# A nanobody against the helical face of an LTXXQ motif protein

The nanobody covered a mostly helical surface of an LTXXQ motif family protein from Flavobacteriaceae, where small, uncharged side chains lay between charged and polar ones. All structures and binding effects described here were computed, not measured.

Target sequence: MKQTILILITALISTVGFSQNRDDHHEKIKTLKVAYITEKLNLTQTEAQKFWPIYNTFEDSYDALRDASSAKRKNIDVDNLTENEAKILINEMRELSNKRHQLFQKYMTDLLTVLPAKKVVLLKKVEDDFKRKMFEEYKNRHKKSKKTP

Starting nanobody: QVQLVESGGGLVQAGGSLRLSCAASGRTSSIKLMGWYRQAPGKQRELVAAILDDGDTLYGDFVKGRFTISRGNAKNTVYLQMNSLSVEDTAVYYCAAVAAVPRGGDPGKYYLFIYWGQGTQVTVSS

Modelled complex:
Amino acid sequence: MKQTILILITALISTVGFSQNRDDHHEKIKTLKVAYITEKLNLTQTEAQKFWPIYNTFEDSYDALRDASSAKRKNIDVDNLTENEAKILINEMRELSNKRHQLFQKYMTDLLTVLPAKKVVLLKKVEDDFKRKMFEEYKNRHKKSKKTP
Amino acid sequence: QVQLVESGGGLVQAGGSLRLSCAASGRTSSIKLMGWYRQAPGKQRELVAAILDDGDTLYGDFVKGRFTISRGNAKNTVYLQMNSLSVEDTAVYYCAAVAAVPRGGDPGKYYLFIYWGQGTQVTVSS
């Protein structure tokens, strides 16, 4: 698995500079994550079929909240905020925090309907392991690239 | 929906070879990865090999060059050539596919799902 992931990340890195569509690269990473989490979380067939829609829906909802917040911040001139504008911004930040919390609570509730609690707890570790493996593969390719002119 | 049917499992002597096949049907154009997992009694299910829609392949560390995954001309079939088999390779082998399924009529949104075959038994006798 470790060397196999290295080879696949190598292929991803090699094609990034020539790819005209970043969506293909992002989709490939998501595809690899599905295979990795399914294995490392030891999902049964039934668990995997029910888990992935919940996981994907949460990721999309979380990303939508992040993107909406970022779009609002692009139009803000921080150096010229009035006190009232700053108060409005703070209230919006607090509202976003509450929405993210509610989304996560629903996500945990939904996961517990389809997975044993032990697998739900393990999911965070498996996600972090995947991110670390992808980062280490990227770092190792850049290190090898510098040493092999 | 994607349906997967495995074939090619069976009993083989240590040192021997087997070729597993998996045929996909249904919404096969949505498949992004096909591959094989295995599960031996008392062990966790582990990735054996996978091939992505761009042709890239990956293998579990335990394979050590003994197995080769390939795709048929129609892209709906994958094969696992297993050589130099040992008793430790005894397991149920499951075909799997990761596929993109459109979300609720939103053309830019997809779920990635994993689909499984029923599994085929590989038994390696010493």

Numbering is sequential along each chain and follows no antibody scheme. At the centre of the site, target T31, V34 and A35 met CDR1, CDR3 and the framework. Target E27 and K28 formed a charged edge, while CDR3 reached across to P53, N56 and D60. Each trial mutated the best design so far, called the parent.

## CDR1, CDR2 and their CDR3 neighbours

Trial 1 made K32H and D56M, replacing binder residues that formed salt bridges with target E27 and K28, respectively. Predicted binding was judged about equal to the parent's. H32 lay against target E27 and T31, M56 only grazed E137, and binder Y110 gained a hydrogen bond to E27. The new contacts may have offset the lost bridges, but the parent was kept.

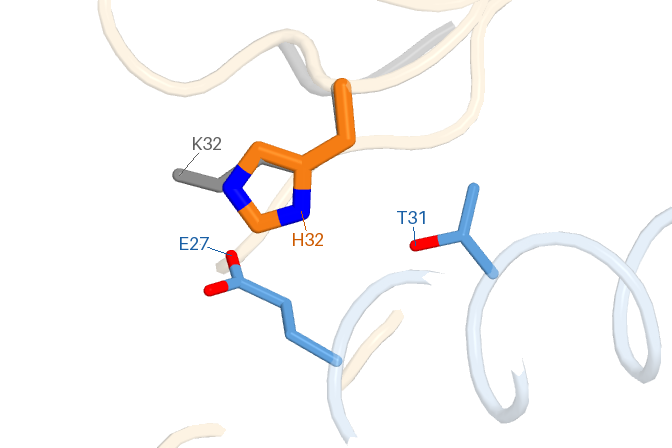
K32H beside target E27 and T31, with the old side chain gray, the new one orange and target residues blue. Dashes in these pictures mark polar contacts in a single prediction; the text goes by what most predictions agree on, which may be fewer bonds.

Trial 2 combined L33K, at a leucine resting on target T31, with Y59I, at a CDR2 position without steady contact. The model said the pair greatly weakened the interface. No reliable pose emerged, so the cost of burying a charge beside T31 is only a plausible explanation.

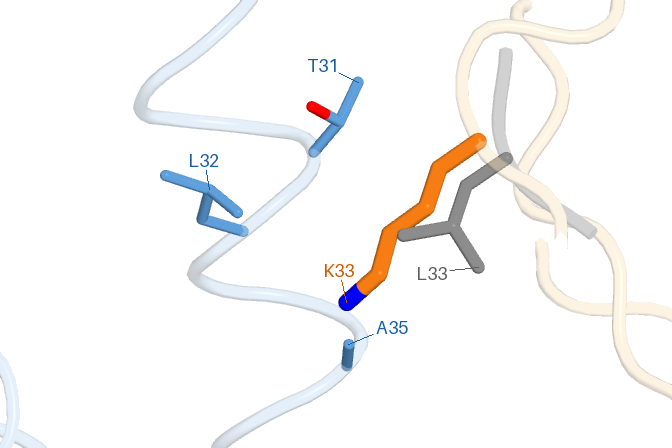
L33K with target T31, L32 and A35.

In trial 3, L33I changed the same leucine, and L52K replaced one lying against target K28. The complex was predicted to form far less readily. The binder could not be placed with confidence. K52 may have repelled the target lysine, or the branched isoleucine may have fitted poorly.

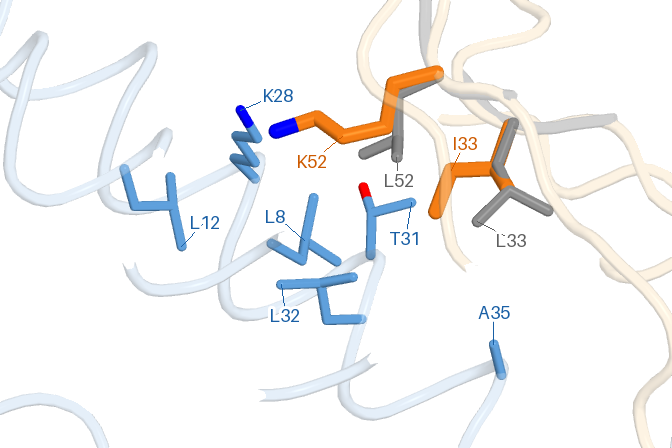
L52K and L33I, laid onto the parent's pose, with target L8, L12, K28, T31, L32 and A35.

Trial 4 made L33Q, L58E and F113V, where the old residues touched target T31, brushed L32 and leaned on P53, respectively. The result was much weaker predicted binding. With no trustworthy pose, the cause was unclear, although all three mutations removed nonpolar surface.

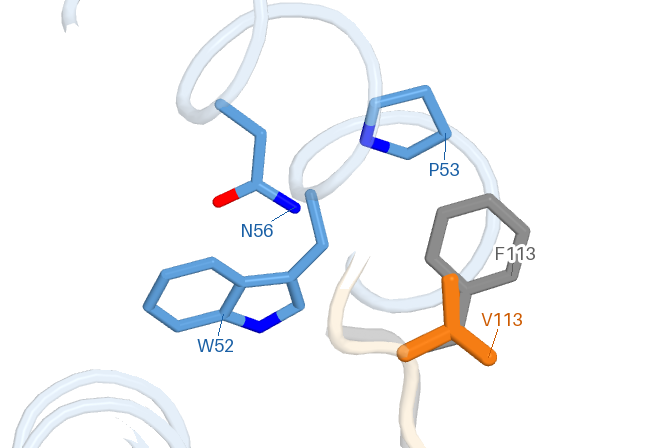
F113V with target W52, P53 and N56.

Trial 5 paired L33F, over target T31, with Y111F, at a tyrosine against target P53 and N56. Modelled binding was judged roughly equivalent. F33 reached both T31 and A35, while F111 kept only N56. Position 33 apparently had room for a larger hydrophobic group, though the pair brought no net benefit.

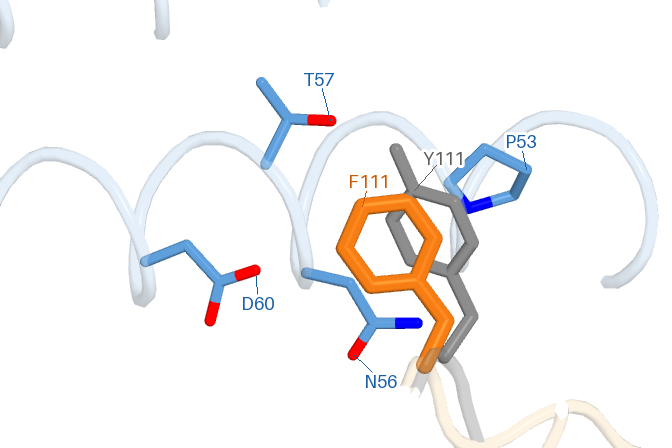
Y111F with target P53, N56, T57 and D60.

Trial 6 introduced L33S, Y59S and F113M, altering the contacts with target T31 and P53 along with the uninvolved tyrosine. According to the model, this weakened the interface. S33 scarcely reached T31, and binder K32 lost its bridge to target E27, although M113 covered target Q49 and P53. Serine was probably too small to fill the leucine's place.

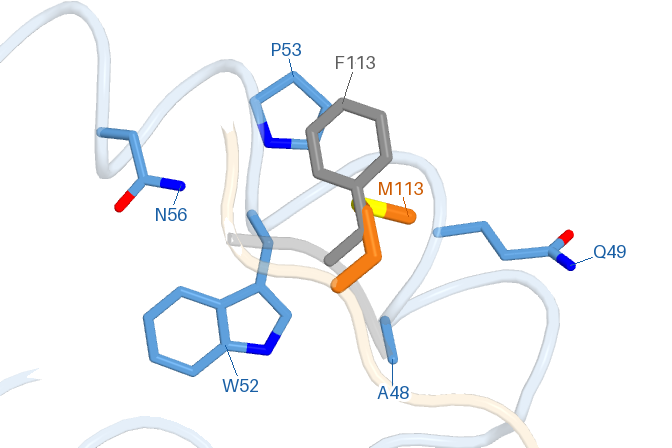
F113M with target A48, Q49, W52, P53 and N56.

Trial 7 lengthened an acid paired with target K28 through D56E, and added Y59Q at the noncontacting tyrosine. The complex was expected to form about as readily as before. E56 kept the salt bridge and Q59 found no steady partner, so the interface chemistry seemed little changed.

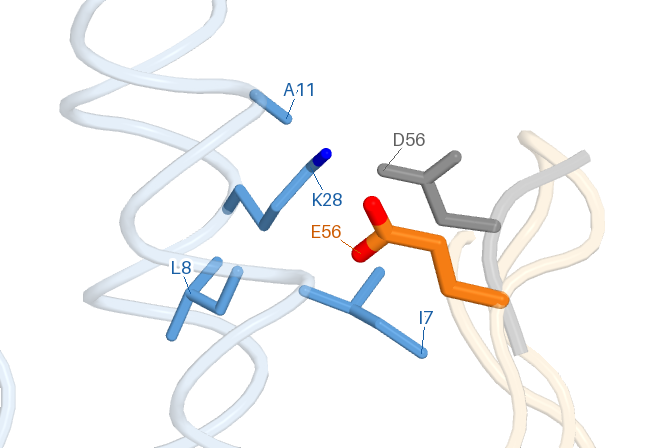
D56E with target I7, L8, A11 and K28.

## CDR3 across the helices

Trial 8 repeated L33S and F113M, at the contacts with target T31 and P53, now with R103Y at an arginine bridged to target D60. These produced weaker computed binding. S33 again hardly met T31, and Y103 only skimmed target T57 and D60. M113 spread over target A48, Q49, W52 and P53, apparently without making up for those losses.

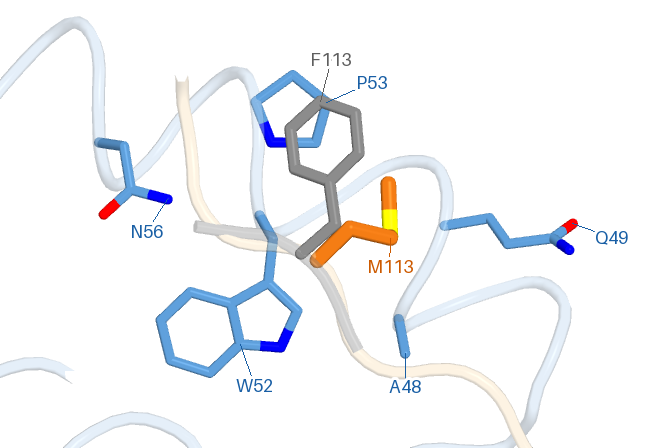
F113M among target A48, Q49, W52, P53 and N56.

Trial 9 made A100I, at an alanine just within reach of target E27, and Y111L, at the ring on target P53 and N56. Against the parent, predicted binding was about the same. I100 settled against E27, but L111 retained only N56, and binder D53 came close to the similarly charged E27. Gains and losses may have cancelled.

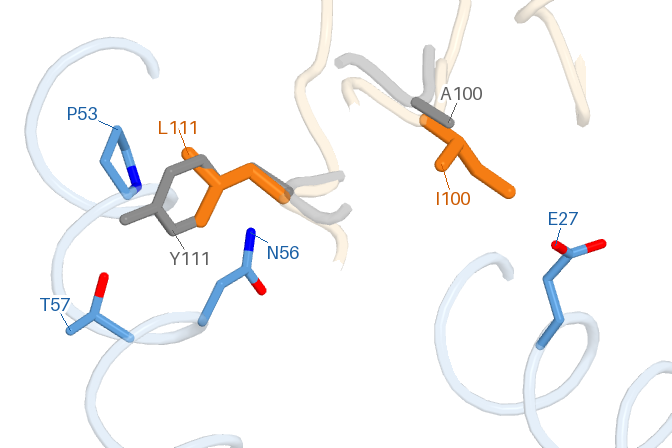
Y111L and A100I with target E27, P53, N56 and T57.

In trial 10, T57W enlarged a binder residue with no steady contact, and V98L changed the valine seated on target T31 and V34. The model indicated a severely weakened interface and gave no dependable pose. Leucine may have been the wrong shape for this seat, but the tryptophan could equally have disturbed CDR2.

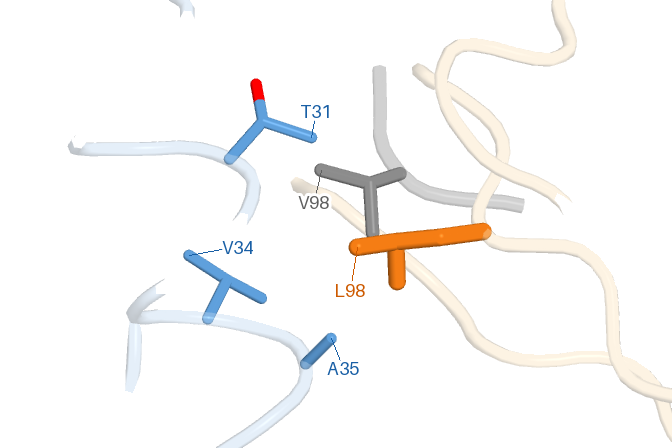
V98L with target T31, V34 and A35.

Trial 11 combined V98Q, L112I and I114M. Binder V98 sat on target T31 and V34, L112 lay on K30 and V34 with a backbone hydrogen bond to N56, and I114 rested on T38. The modelled complex formed far less readily, and its pose was uncertain. Reshaping this nonpolar cluster while inserting an amide probably spoiled its fit to the helix.

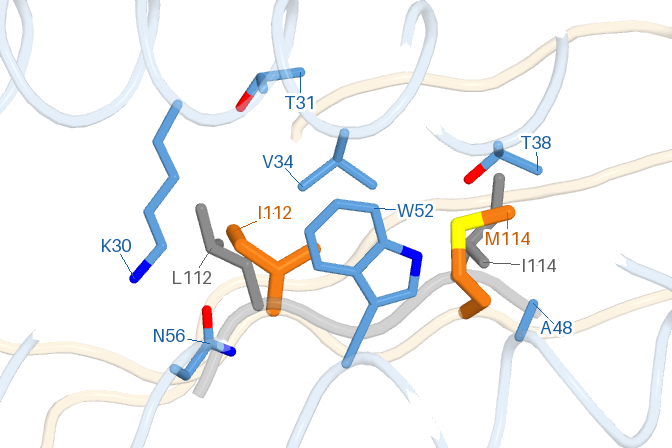
L112I and I114M with target K30, T31, V34, T38, A48, W52 and N56.

Trial 12, still on the starting design, made V98I, R103Y and Y110Q. The valine touched target T31 and V34, the arginine paired with D60, and the tyrosine had no steady partner. Together they produced tighter predicted binding, and the variant became the parent. I98 extended its reach to target A35, Y103 exchanged the salt bridge for a hydrogen bond to target T57, and Q110 remained free. Isoleucine keeps valine's beta branch while adding a carbon, which may have suited this patch, though its effect was not isolated.

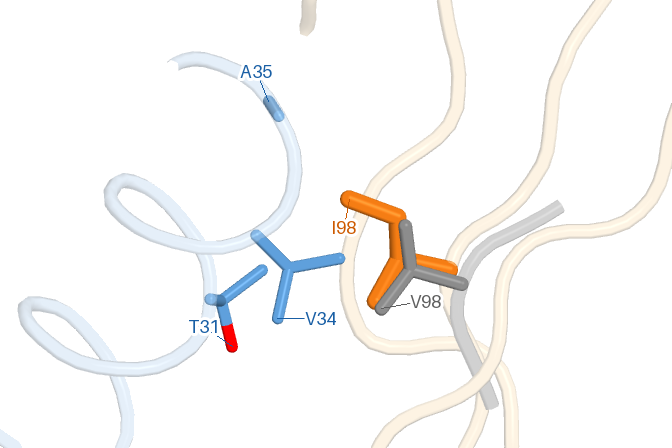
V98I with target T31, V34 and A35.

## The flanks around target K28 and Q49

Trial 13 made D56N and Y103N, at the acid bridged to target K28 and the tyrosine bonded to target T57. Computed binding was judged comparable, and the parent stayed. The pose shifted, leaving N56 brushing target A11 and N103 without a steady contact. The contacts did not explain why these losses were tolerated.

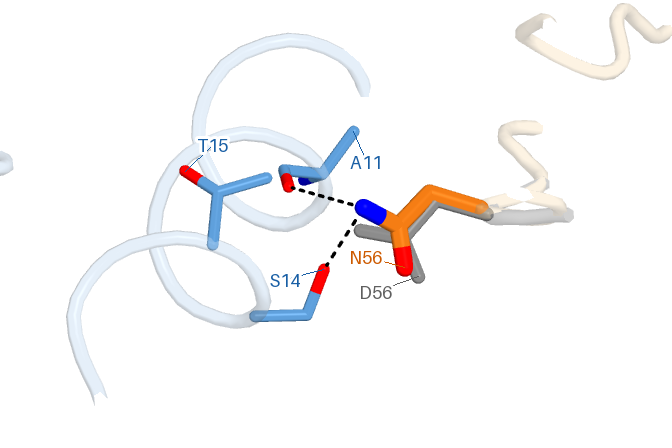
D56N with target A11, S14 and T15, with the parent laid onto the new pose.

Trial 14 paired L58G, at a leucine that grazed target L32, with F113N, at a ring now lying on target Q49. The model said this strengthened the interface, and both mutations were carried forward. N113 stayed against Q49 and hydrogen-bonded to its backbone, which a phenylalanine side chain cannot do. G58 lightly touched target I5 and L8, and binder L47 gained contact with I5, while Y103 lost its bond to target T57. Either the new polar anchor or the room left by glycine could have helped.

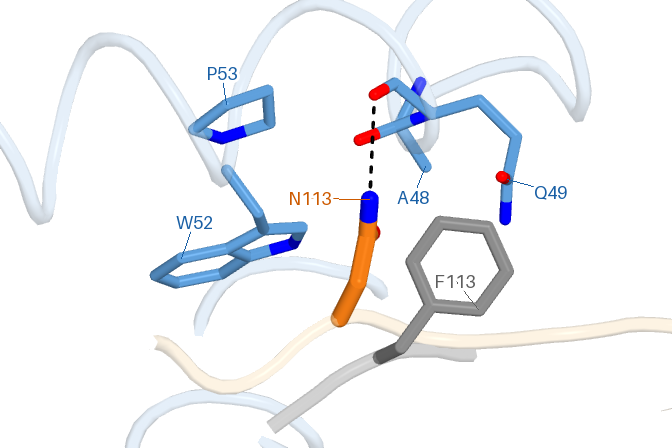
F113N with target A48, Q49, W52 and P53.

Trial 15 revisited D56E, at the bridge to target K28, alongside I114T, at a residue resting on target T38 and bonded through its backbone to Q49. The complex was predicted to form less readily. Those contacts survived, and E56 added target A11 while binder Y111 gained W52. However, binder L52 left K28, and L112 lost its backbone bond to target N56. Since D56E had been tolerated earlier, the smaller, more polar T114 was the likelier cause.

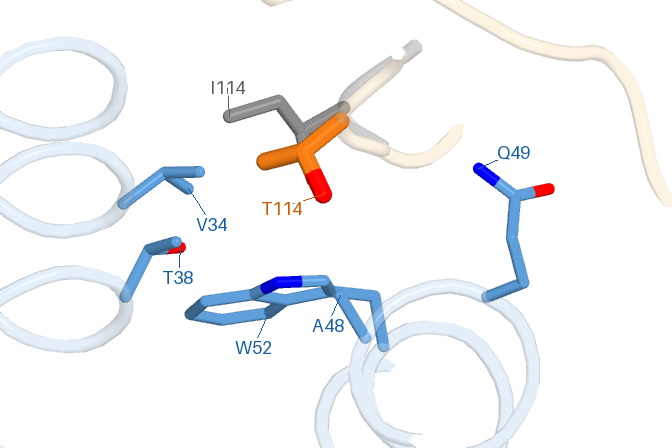
I114T with target V34, T38, A48, Q49 and W52.

Trial 16 made L52T, at the leucine on target K28 and L32, and N113Y, at the asparagine bonded to target Q49. What followed was much weaker modelled binding. T52 scarcely reached K28, and Y113 lay on target P53 without the hydrogen bond. Both flanks had probably loosened at once.

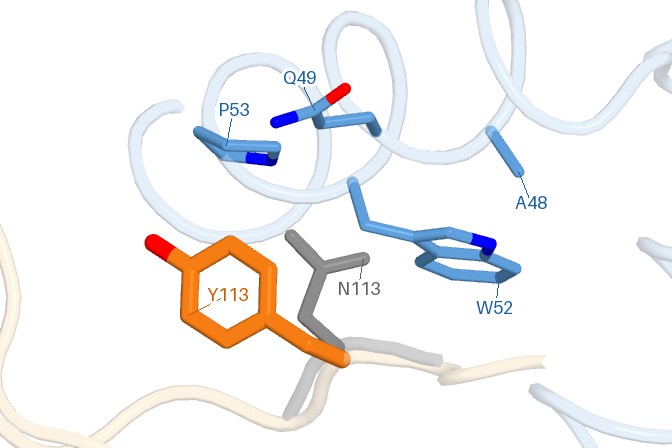
N113Y with target A48, Q49, W52 and P53.

Trial 17 combined D54W and N113K, replacing the other acid paired with target K28 and the same Q49 anchor. In the model, the interface weakened sharply. W54 lay against target L12 and K28, but K113 found no steady partner and binder L52 lost K28. The added bulk apparently could not replace the salt bridge and hydrogen bond.

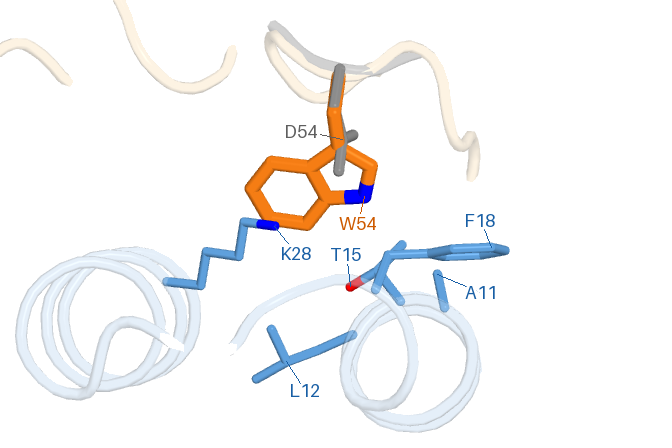
D54W with target A11, L12, T15, F18 and K28.

Trial 18 made A100Y and K109R at CDR3 positions that lacked steady target contacts in the parent. The complex was expected to form more readily, and both were kept. Y100 lay against target E27 and hydrogen-bonded to it, whereas R109 stayed unengaged. Binder Y103 regained target T57, Y111 reached W52, L52 moved from K28 and L32 to T31, and L112 lost V34. Tyrosine's reach and hydroxyl offer the simplest explanation, since isoleucine here had touched E27 without net gain, but R109 may have contributed.

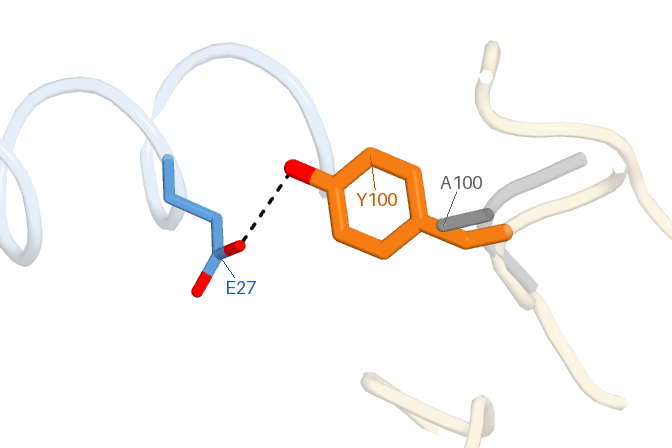
A100Y with target E27.

## The interface as a whole

The trial 18 variant was the best overall, with far better predicted binding than the start and a confidently modelled interface. It carried L58G, V98I, A100Y, R103Y, K109R, Y110Q and F113N.

Final nanobody: QVQLVESGGGLVQAGGSLRLSCAASGRTSSIKLMGWYRQAPGKQRELVAAILDDGDTGYGDFVKGRFTISRGNAKNTVYLQMNSLSVEDTAVYYCAAIAYVPYGGDPGRQYLNIYWGQGTQVTVSS

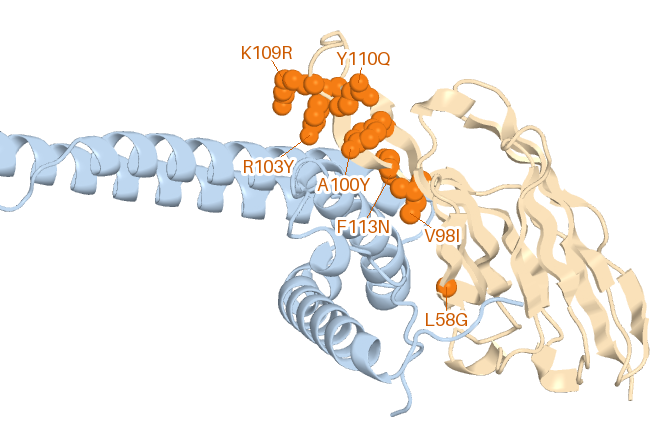
The final complex, with the target pale blue, the binder pale orange and side chains that differ from the start as orange spheres.

The predictions favored a closely fitted nonpolar centre, with binder L33, L52, I98, L112 and I114 covering the helix around target T31, V34, A35 and T38. Framework Y37, Q44, L47 and W116 also made contact but were never varied. Around that centre, the favored design placed neutral hydrogen-bonding side chains: tyrosine at 100 for target E27, tyrosine at 103 for T57 and asparagine at 113 for the Q49 backbone. It kept binder K32 opposite target E27, and D54 and D56 opposite K28, although positions 32, 56, 103 and 111 tolerated change.

The predictions argued against small or polar residues at 33, lysine or threonine at 52, tryptophan at 54, leucine or glutamine at 98, threonine at 114, and exchanging N113 for tyrosine or lysine. Because every trial combined mutations, each of these preferences remains an inference.